The target is a hydrogenase maturation protease from Archaea, possibly one domain of it: MGNINNILKQTIKSGLDARLYHTLRQWVNGYSLLLIYGLGEVLRGDDALGIYIAESLKRKSLPKTLIHSGKTPEELFELVEELYPSHLLIIDAIHSNTLMEGEILFLKEVSEIPTSTFSTHTIPLSQILKLLTEIHPVKTAVIGVTASTSEIGTEISQKVKNSSNILLSTIVEVLESFRGRGRTAGEHPL
The starting binder is a minibinder of 65 residues: SLEEEYAKREKSYKKLEEILAYKKEQARINPEKKEKYESLQKTAIILMEIVKKRMKQLAKEIKKQ

Structure prediction before any mutation:
């Protein structure tokens, strides 16, 4: 059995998505500050998955990464102004007529971001990101998990939660792979 | 510093003003894309209001120093 096959088996067995791992690692490579934003709304079924993932990530000590969540994408503009990240990653539920629920999509270009993600009262995420990237040198991507329509006041469905946990584990493993040995002042004997 | 944070927002506000003016002109000369450019104008105005509100907050904090 080759080394590549063993790596893939370990990734699948640990609950990682090997394709996503490679793509995300390549996208975030060279980051100086990553802002992760979980977009969604609690108690809205699968539409809470972005908040679920963000809250779970906050409990990790991830290198050069800040985690926020909320339901209004306008907040992204103020956060970028305050934090000035090199990379912005948004995690959100995606509604699709053609994909099975629980699919993980990586949208690496602002032009790939759908005009709206389920909300009737907020500025479309795509428009905010378009203007944001026109004025700030921030590399931006959206990772979406395809969701089914869920009743208000419900929790995330088990299938979508399973995919969200795979995404969560993959994000953690990617970012941990960049954890270098830090040196404090006065600890450089050479 | 608070002054550096204010300056960042002032620069972003000026860039948003330039983007708004550009989208207004594009809507005028490209009528087939008018709806697209007008939608971006509305978004830019909302973002400018958010930035201006933060600048006012920072200005108050600077005066307290």
């Amino acid at each position: 059995m080759g080394n590549i096959n063993n790596i893939l088996k370990q990734t699948i067995k640990s609950g990682l998505d090997a394709r996503l791992y490679h793509t995300l690692r390549q996208w975030v490579n060279g980051y100086s500050l990553l802002l992760i934003y979980g977009l969604g709304e609690v108690l809205r079924g699968d539409d809470a998955l972005g908040i679920y993932i963000a809250e779970s990530l906050k409990r990790k000590s991830l290198p050069k990464t800040l985690i926020h969540s909320g339901k209004t994408p306008e907040e992204l503009f103020e956060l970028v102004e305050e934090l000035y990240p090199s990379h912005l990653l948004i995690i959100d539920a995606i509604h699709s007529n053609t994909l099975m629920e629980g699919e993980i999509l990586f949208l690496k270009e602002v032009s790939e971001i759908p005009t709206s993600t389920f909300s009737t009262h907020t500025i479309p995420l795509s428009q905010i990101l378009k203007l944001l990237t026109e004025i700030h040198p921030v590399k931006t991507a959206v990772i979406g998990v395809t969701a089914s329509t869920s009743e208000i006041g419900t929790e995330i469905s088990q299938k979508v939660k399973n995919s969200s946990n795979i995404l969560l584990s993959t994000i953690v493993e990617v970012l941990e792979s960049f954890r270098g040995r830090g040196r404090t002042a006065g600890e450089h004997p050479l | 510093s608070l002054e550096e944070e204010y300056a960042k927002r002032e620069k972003s506000y000026k860039k948003l003003e330039e983007i708004l003016a550009y989208k207004k002109e594009q809507a005028r000369i490209n009528p087939e894309k008018k709806e697209k450019y007008e939608s971006l104008q509305k978004t830019a105005i909302i973002l400018m209001e958010i930035v201006k509100k933060r600048m006012k907050q920072l200005a108050k904090e600077i005066k307290k120093q």

The site on the target is a helical surface with two characters. One is acidic: Glu74, Glu78, Glu81, Glu82 and Glu134. The other is greasy: Phe77, Leu131 and Ile135, with Ile123 in a neighbouring loop. Gln127 and Lys130 add polar and positive character.

The binder meets this surface with two helices. On helix 1, Arg9 forms a salt bridge with target Glu78 and Lys23 one with Glu134. Ser12 hydrogen-bonds to Glu81, and the side chain of Lys15 to the backbone of Ile135. Leu16 and Ile19 supply greasy contact. On helix 2, Ser39 and Thr43 hydrogen-bond to Gln127, while Leu40, Ile46, Leu47, Ile50 and Val51 pack against the target.

Structures and binding outcomes here all come from computation, not from experiment, so read each effect as a forecast. Each mutant is compared with the incumbent, the best design so far; at first, that is the starting binder.

**Trial 1: R9Q/K23Y/S39H**

This mutant changes two positions on helix 1 and one on helix 2. Predicted affinity decreases, and the incumbent stays. In the incumbent, Arg9 and Lys23 pair with target Glu78 and Glu134, and Ser39 hydrogen-bonds to Gln127. The mutant's modelled pose is too uncertain to show what replaces those contacts. A likely factor is the loss of two positive charges that face acidic residues, though the three replacements are not separated.

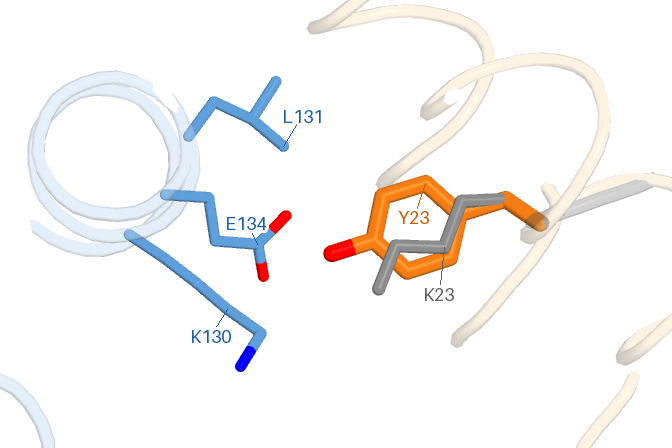
K23Y laid onto the earlier design's pose, with the old side chain gray, the new one orange, and target Lys130, Leu131 and Glu134 blue. The close-ups each come from a single predicted structure, whose polar contacts are dashed; the text counts only contacts that most of the models share.

**Trial 2: R9K/S12T**

Both replacements sit near the start of helix 1, and both are conservative. Predicted affinity increases greatly, and this mutant becomes the incumbent. Lys9 keeps the salt bridge with target Glu78 and also packs on it. Thr12 hydrogen-bonds to Glu78, where Ser12 had used Glu81, and now packs on Phe77 and Glu78. The extra methyl group of threonine probably helps it reach greasy contact. The whole pose also shifts, bringing Lys15 and Ile19 onto Phe77, so the gain cannot be assigned to either replacement alone.

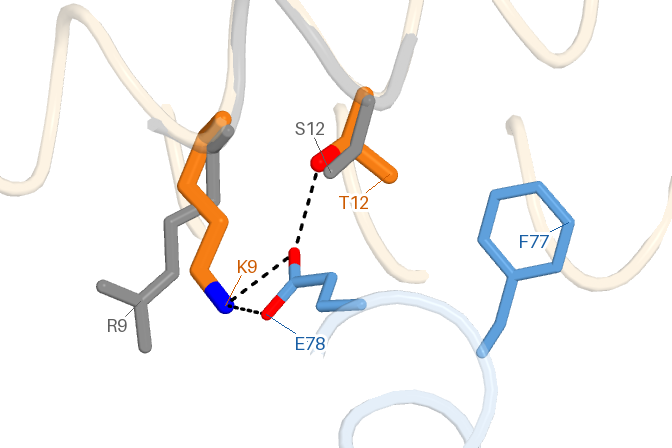
R9K and S12T beside target Phe77 and Glu78, with the old binder laid onto the new pose.

**Trial 3: K15E/Y37G/L40I**

Here one replacement reverses a charge on helix 1, and two trim or reshape side chains on helix 2. Predicted affinity decreases sharply; the incumbent is kept. Lys15 had packed on target Phe77 and Glu81, and Leu40 on Lys130, Leu131 and Glu134, while Tyr37 made only slight contact with Glu134. No reliable arrangement emerges for the mutant. Placing a negative charge at position 15, beside Glu81, would be expected to cause repulsion, but the other two replacements may contribute.

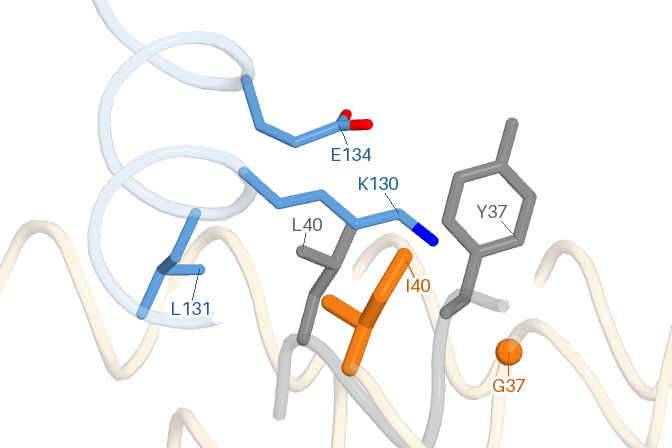
Y37G and L40I on helix 2, with target Lys130, Leu131 and Glu134.

**Trial 4: K9Q/K23R**

Both replacements are on helix 1: one removes a charge, the other preserves it. Predicted affinity again decreases sharply, so nothing is carried forward. Lys9 and Lys23 hold salt bridges with target Glu78 and Glu134 in the incumbent. Glutamine is neutral and cannot form the first of these, which may account for part of the loss. Arginine could in principle keep the second, so charge alone gives no reason to fault K23R. The mutant's pose is too poorly defined to settle the matter.

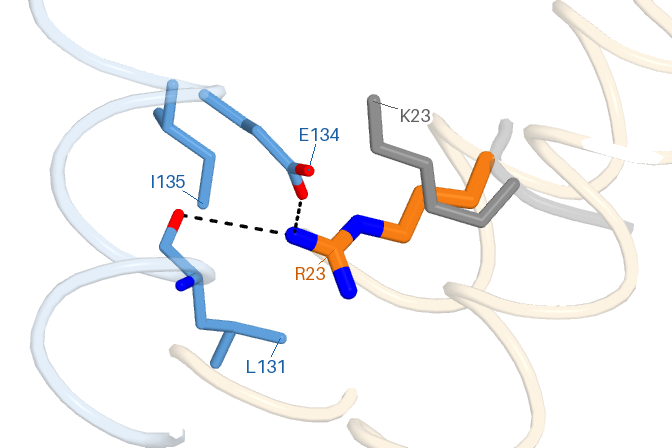
K23R beside target Leu131, Glu134 and Ile135.

**Trial 5: L40V/I46A/L47V**

All three replacements shorten greasy side chains on helix 2. Predicted affinity decreases, and the incumbent survives. Val40 keeps only a marginal contact with target Leu131, where Leu40 had also packed on Lys130 and Glu134. Ala46 still reaches Ile123, and Val47 moves from Ile128 to Phe77 and Ile123. On helix 1, Lys11 and Lys15 gain salt bridges with Glu81, but Thr12 loses its contacts with Glu78. The smaller side chains probably fill the helix 2 contact less well, and the new charge pairs do not make up for it.

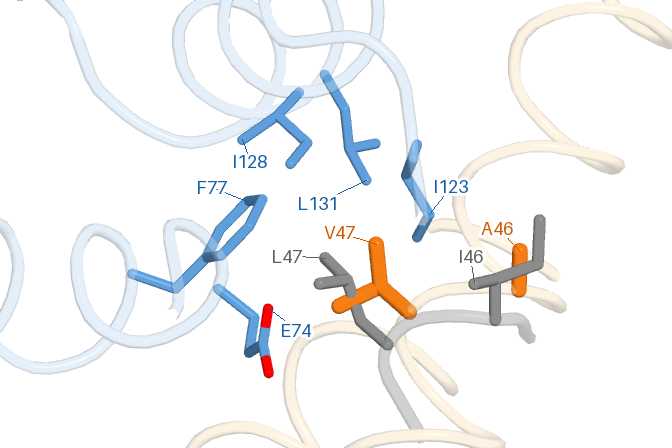
I46A and L47V with target Glu74, Phe77, Ile123, Ile128 and Leu131.

**Trial 6: K9R/K15I/K36R**

Two replacements exchange one positive residue for another; the third makes position 15 greasy. Predicted affinity decreases sharply, leaving the incumbent in place. Lys9 and Lys36 form salt bridges with target Glu78 and Glu134, while Lys15 packs on Phe77 and Glu81. Isoleucine could suit Phe77 but offers no charge to Glu81, a plausible weakness. Since the model gives no dependable pose, the roles of the two arginines remain open.

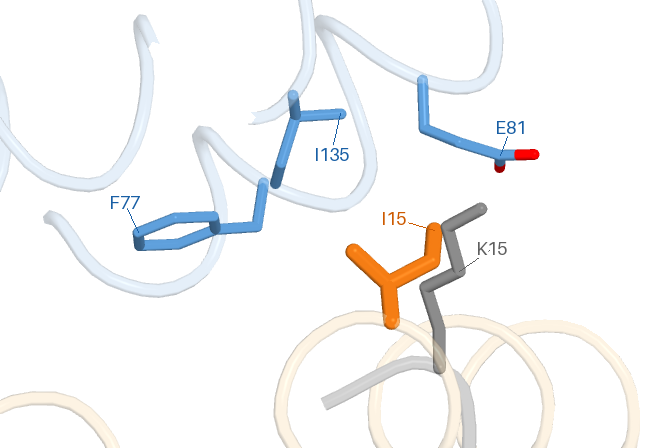
K15I beside target Phe77, Glu81 and Ile135.

**Trial 7: K9P/L16F/L40F**

This mutant puts proline into helix 1 and enlarges a leucine on each helix. Predicted affinity decreases sharply, and the incumbent stands. Lys9 had paired with target Glu78, Leu16 had packed on Phe77, and Leu40 had covered Lys130, Leu131 and Glu134. Proline tends to disrupt helices and also lacks the charge of lysine, so K9P is a reasonable suspect. Without a trustworthy pose, the two phenylalanines cannot be judged separately.

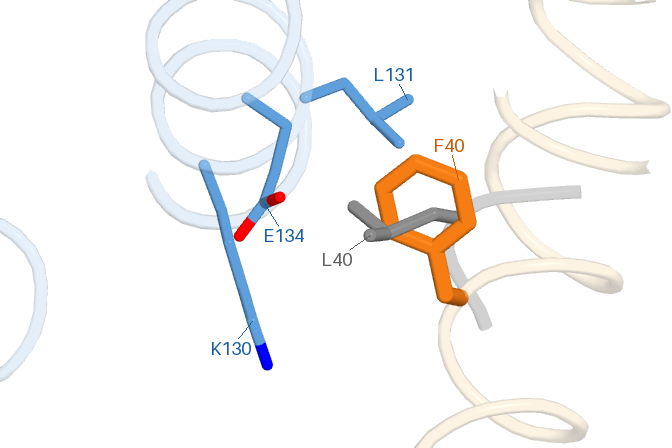
L40F with target Lys130, Leu131 and Glu134.

**Trial 8: L16D/T43V**

One replacement puts a charge on helix 1; the other exchanges a polar side chain on helix 2 for a greasy one of similar size. Predicted affinity decreases sharply, and the incumbent remains. Leu16 packs on target Phe77, and Thr43 on Leu131. Aspartate is a poor match for an aromatic, greasy neighbour, which probably hurts. The effect of T43V is hidden, because the mutant's placement on the target is unresolved.

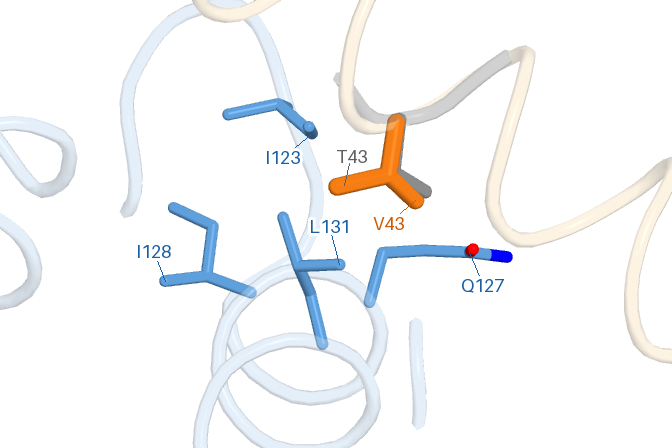
T43V laid onto the earlier design's pose, with target Ile123, Gln127, Ile128 and Leu131.

**Trial 9: I19L/K23F/I50L**

Two of these replacements exchange similar greasy residues, while K23F gives up a charge for an aromatic ring. Predicted affinity increases, and the mutant becomes the incumbent. Leu19 keeps the same contacts with target Phe77 and Ile135. Phe23 loses the salt bridge with Glu134 but packs on Leu131 and Ile135. Leu50 contacts Thr122 where Ile50 had contacted Glu74. The new greasy contact at position 23 may outweigh the lost charge pair, although the three replacements arrive together.

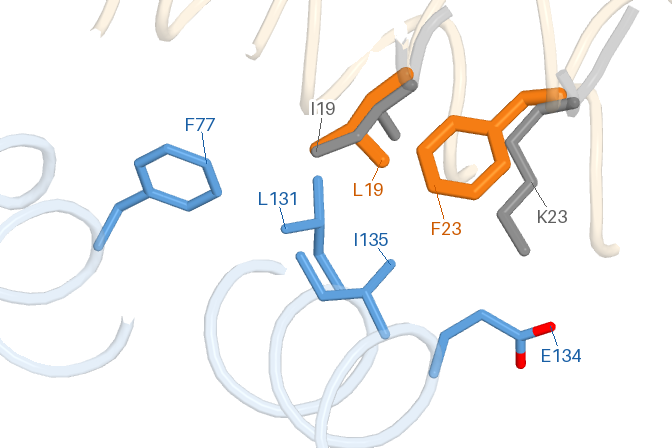
I19L and K23F with target Phe77, Leu131, Glu134 and Ile135.

**Trial 10: T12A/K15M**

These helix 1 replacements remove a hydroxyl group and a positive charge. Predicted affinity decreases sharply, and the incumbent is unchanged. Thr12 had hydrogen-bonded to target Glu78 and packed on it and Phe77; Lys15 had packed on Phe77 and Glu81. Alanine has no side-chain group able to hydrogen-bond, so the link to Glu78 is presumably lost. The mutant has no pose firm enough to confirm this, nor to isolate K15M.

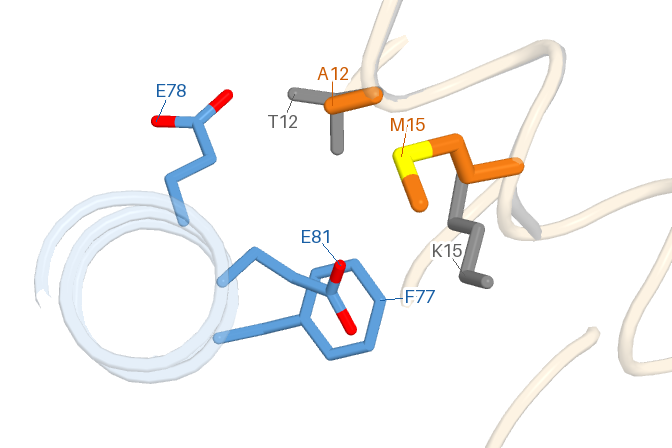
T12A and K15M laid onto the earlier design's pose, with target Phe77, Glu78 and Glu81.

**Trial 11: K15I/K36R/A44D**

K15I and K36R return, now joined by a new negative charge on helix 2. Predicted affinity decreases sharply, so the incumbent holds. Lys15 packs on target Phe77 and Glu81, Lys36 pairs with Glu134, and Ala44 only grazes Leu131. Aspartate beside greasy Leu131 is probably unwelcome. Even so, the mutant's pose is not convincing, and the shared pair K15I/K36R has never been split.

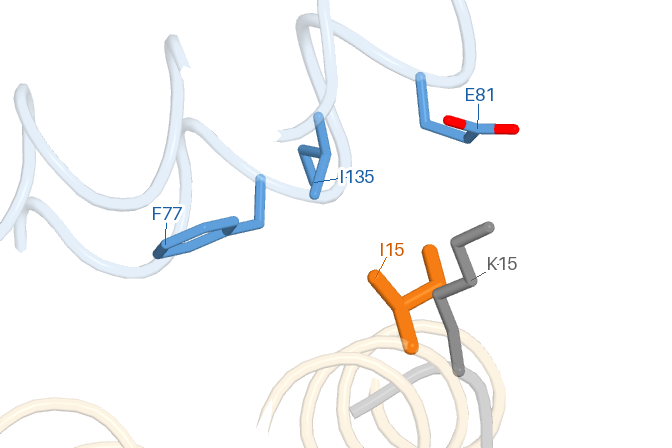
K15I beside target Phe77, Glu81 and Ile135.

**Trial 12: L16I/L40A**

One replacement reshapes a greasy side chain on helix 1; the other cuts one down on helix 2. Predicted affinity decreases sharply, and the incumbent continues. This time the contacts can be read. Ile16 still packs on target Phe77, as Leu16 did. Ala40 keeps only a faint contact with Leu131 and loses Glu134. The shortened side chain at position 40 is therefore the more visible loss, though L16I may also matter in ways the contacts do not show.

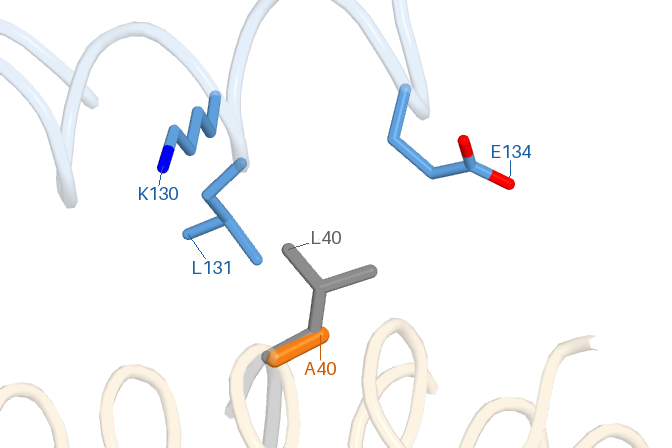
L40A with target Lys130, Leu131 and Glu134.

**Trial 13: K8W/V51A**

The replacements lie far apart in sequence: a large aromatic enters helix 1, and a small residue enters helix 2. Predicted affinity decreases sharply; the incumbent is retained. Lys8 forms a salt bridge with target Glu82 and packs on Glu78 and Glu82, whereas Trp8 packs only on Glu78. Ala51 loses the contact Val51 made with Glu74, and nearby Leu50 no longer packs on Thr122. Tryptophan cannot replace the positive charge of lysine, which likely contributes.

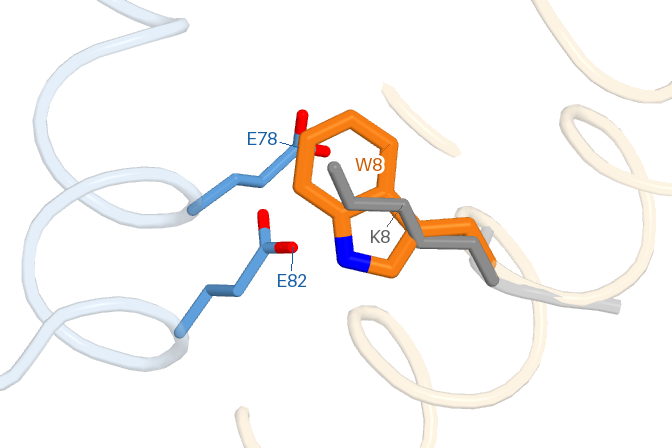
K8W beside target Glu78 and Glu82.

**Trial 14: K15F/L19E/L47W**

Two replacements introduce large aromatics, and one puts a negative charge in a greasy position. Predicted affinity decreases sharply, and the incumbent persists. Lys15 packs on target Phe77 and Glu81, Leu19 on Phe77 and Ile135, and Leu47 on Pro73 and Glu74. Glutamate is a poor partner for Phe77 and Ile135, so L19E probably does harm. The uncertain pose leaves the two aromatics without a separate verdict.

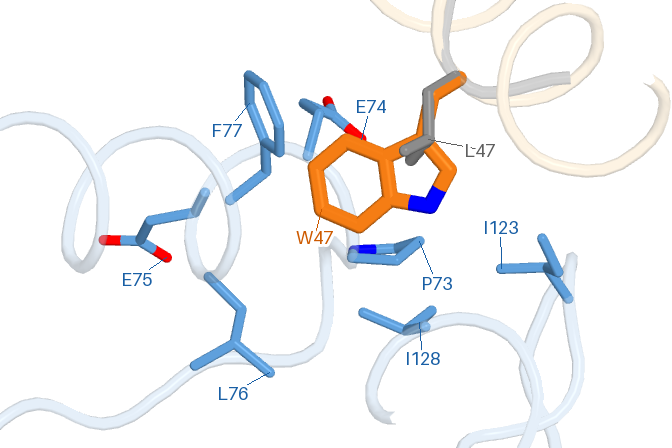
L47W laid onto the earlier design's pose, with target Pro73, Glu74, Glu75, Leu76, Phe77, Ile123 and Ile128.

**Trial 15: L40Y/T43A**

Both replacements are on helix 2, one adding a polar aromatic and the other removing a hydroxyl group. Predicted affinity decreases, and the incumbent keeps its place. Locally, the contacts look richer: Tyr40 packs on target Lys130, Leu131 and Glu134 and hydrogen-bonds to Glu134, while Ala43 touches Gln127, Ile128 and Leu131. Across the interface, however, Thr12, Lys15 and Leu19 all lose their packing on Phe77. That loss may outweigh the local gains, a reminder to inspect both helices.

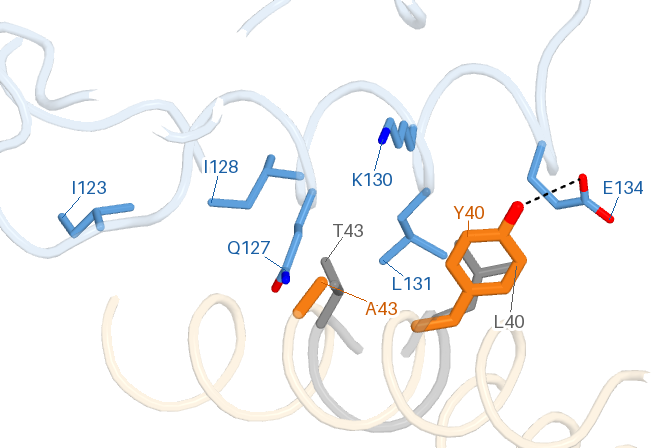
L40Y and T43A with target Ile123, Gln127, Ile128, Lys130, Leu131 and Glu134.

**Trial 16: K9L/F23L**

On helix 1, one replacement exchanges charge for grease, and the other exchanges an aromatic for a smaller greasy residue. Predicted affinity decreases sharply, and the incumbent is not displaced. Lys9 holds the salt bridge with target Glu78, which leucine cannot form; this is a likely cost. Phe23 packs on Leu131 and Ile135, but whether Leu23 can do so is unclear, since the mutant's pose is unreliable.

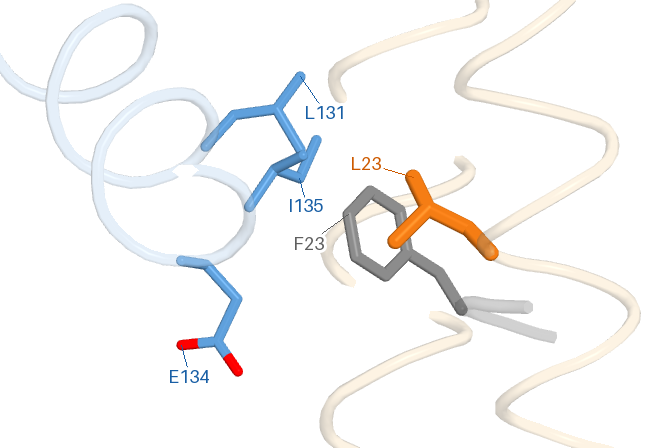
F23L with target Leu131, Glu134 and Ile135.

**Trial 17: K15R/L19I**

Both replacements on helix 1 preserve the basic character of the side chain. Predicted affinity increases, and this mutant becomes the incumbent. Arg15 retains the packing on target Phe77 and Glu81 and adds a salt bridge with Glu81. Ile19 repeats the contacts of Leu19 with Phe77 and Ile135. Phe23 and Tyr37 also gain packing on Glu134. The added charge pair at position 15 is a plausible source of the improvement, but L19I is not tested separately.

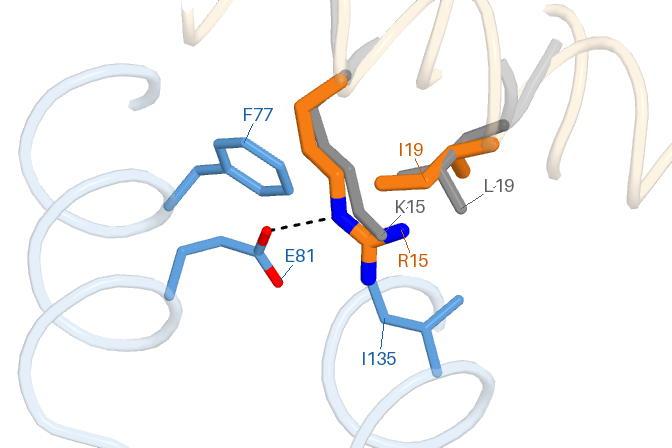
K15R and L19I beside target Phe77, Glu81 and Ile135.

**Trial 18: K9I/I19L/F23Y**

All three replacements fall on helix 1. Predicted affinity decreases sharply, and the incumbent stays. Lys9 pairs with target Glu78, Ile19 packs on Phe77 and Ile135, and Phe23 packs on Leu131, Glu134 and Ile135. Isoleucine cannot carry the charge that Glu78 attracts, so K9I probably contributes. No clear pose is available to weigh I19L or the added hydroxyl group of F23Y.

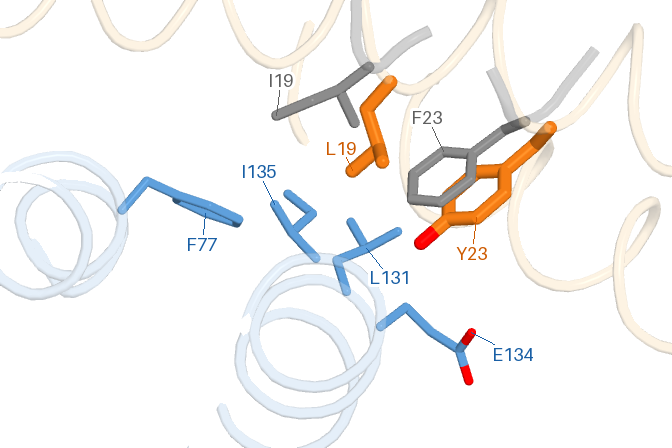
I19L and F23Y with target Phe77, Leu131, Glu134 and Ile135.

**The best design and what the target wants**

The best design is the mutant from trial 17, whose predicted affinity is far higher than that of the starting binder: SLEEEYAKKEKTYKRLEEILAYFKEQARINPEKKEKYESLQKTAIILMELVKKRMKQLAKEIKKQ

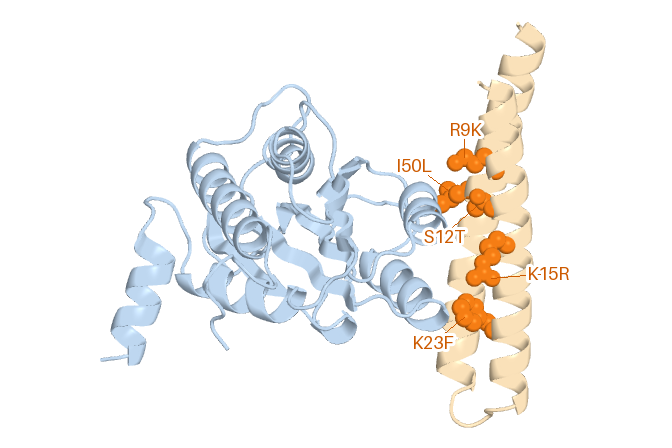
The whole complex, with the target pale blue, the binder pale orange, and the side chains that differ from the start shown as orange spheres.

The predictions favor positive side chains on helix 1 facing the target's glutamates. Lys8 pairs with Glu82, Lys9 with Glu78 and Arg15 with Glu81. Every neutral residue tried at position 9 or 15 comes with a loss, as does glutamate at 15, always alongside other replacements. Threonine at 12 is also favored, since it both hydrogen-bonds to Glu78 and packs on Phe77.

Between these charges, the target wants grease. Leu16 faces Phe77, and Ile19 faces Phe77 and Ile135. Isoleucine and leucine both appear at 19 in improved designs, so the choice between them is unsettled; glutamate there is best avoided. At 23, phenylalanine is favored over the lysine, arginine, tyrosine and leucine tried, though never in isolation.

On helix 2, Leu40 is the best choice so far: isoleucine, valine, phenylalanine, alanine and tyrosine all accompany losses. Thr43, Ile46, Leu47, Leu50 and Val51 complete the contact, and shortening several of them at once looks costly. Lys36 pairs with Glu134, Tyr37 hydrogen-bonds to it, and Ser39 hydrogen-bonds to Gln127; the predictions give no reason to change them.

In short, the predictions favor matching positive charge to the glutamates, keeping medium-sized greasy residues and one phenylalanine over Phe77, Leu131 and Ile135, and avoiding negative charge at the contact. Because most replacements were made together, single changes would be the best test of each lesson.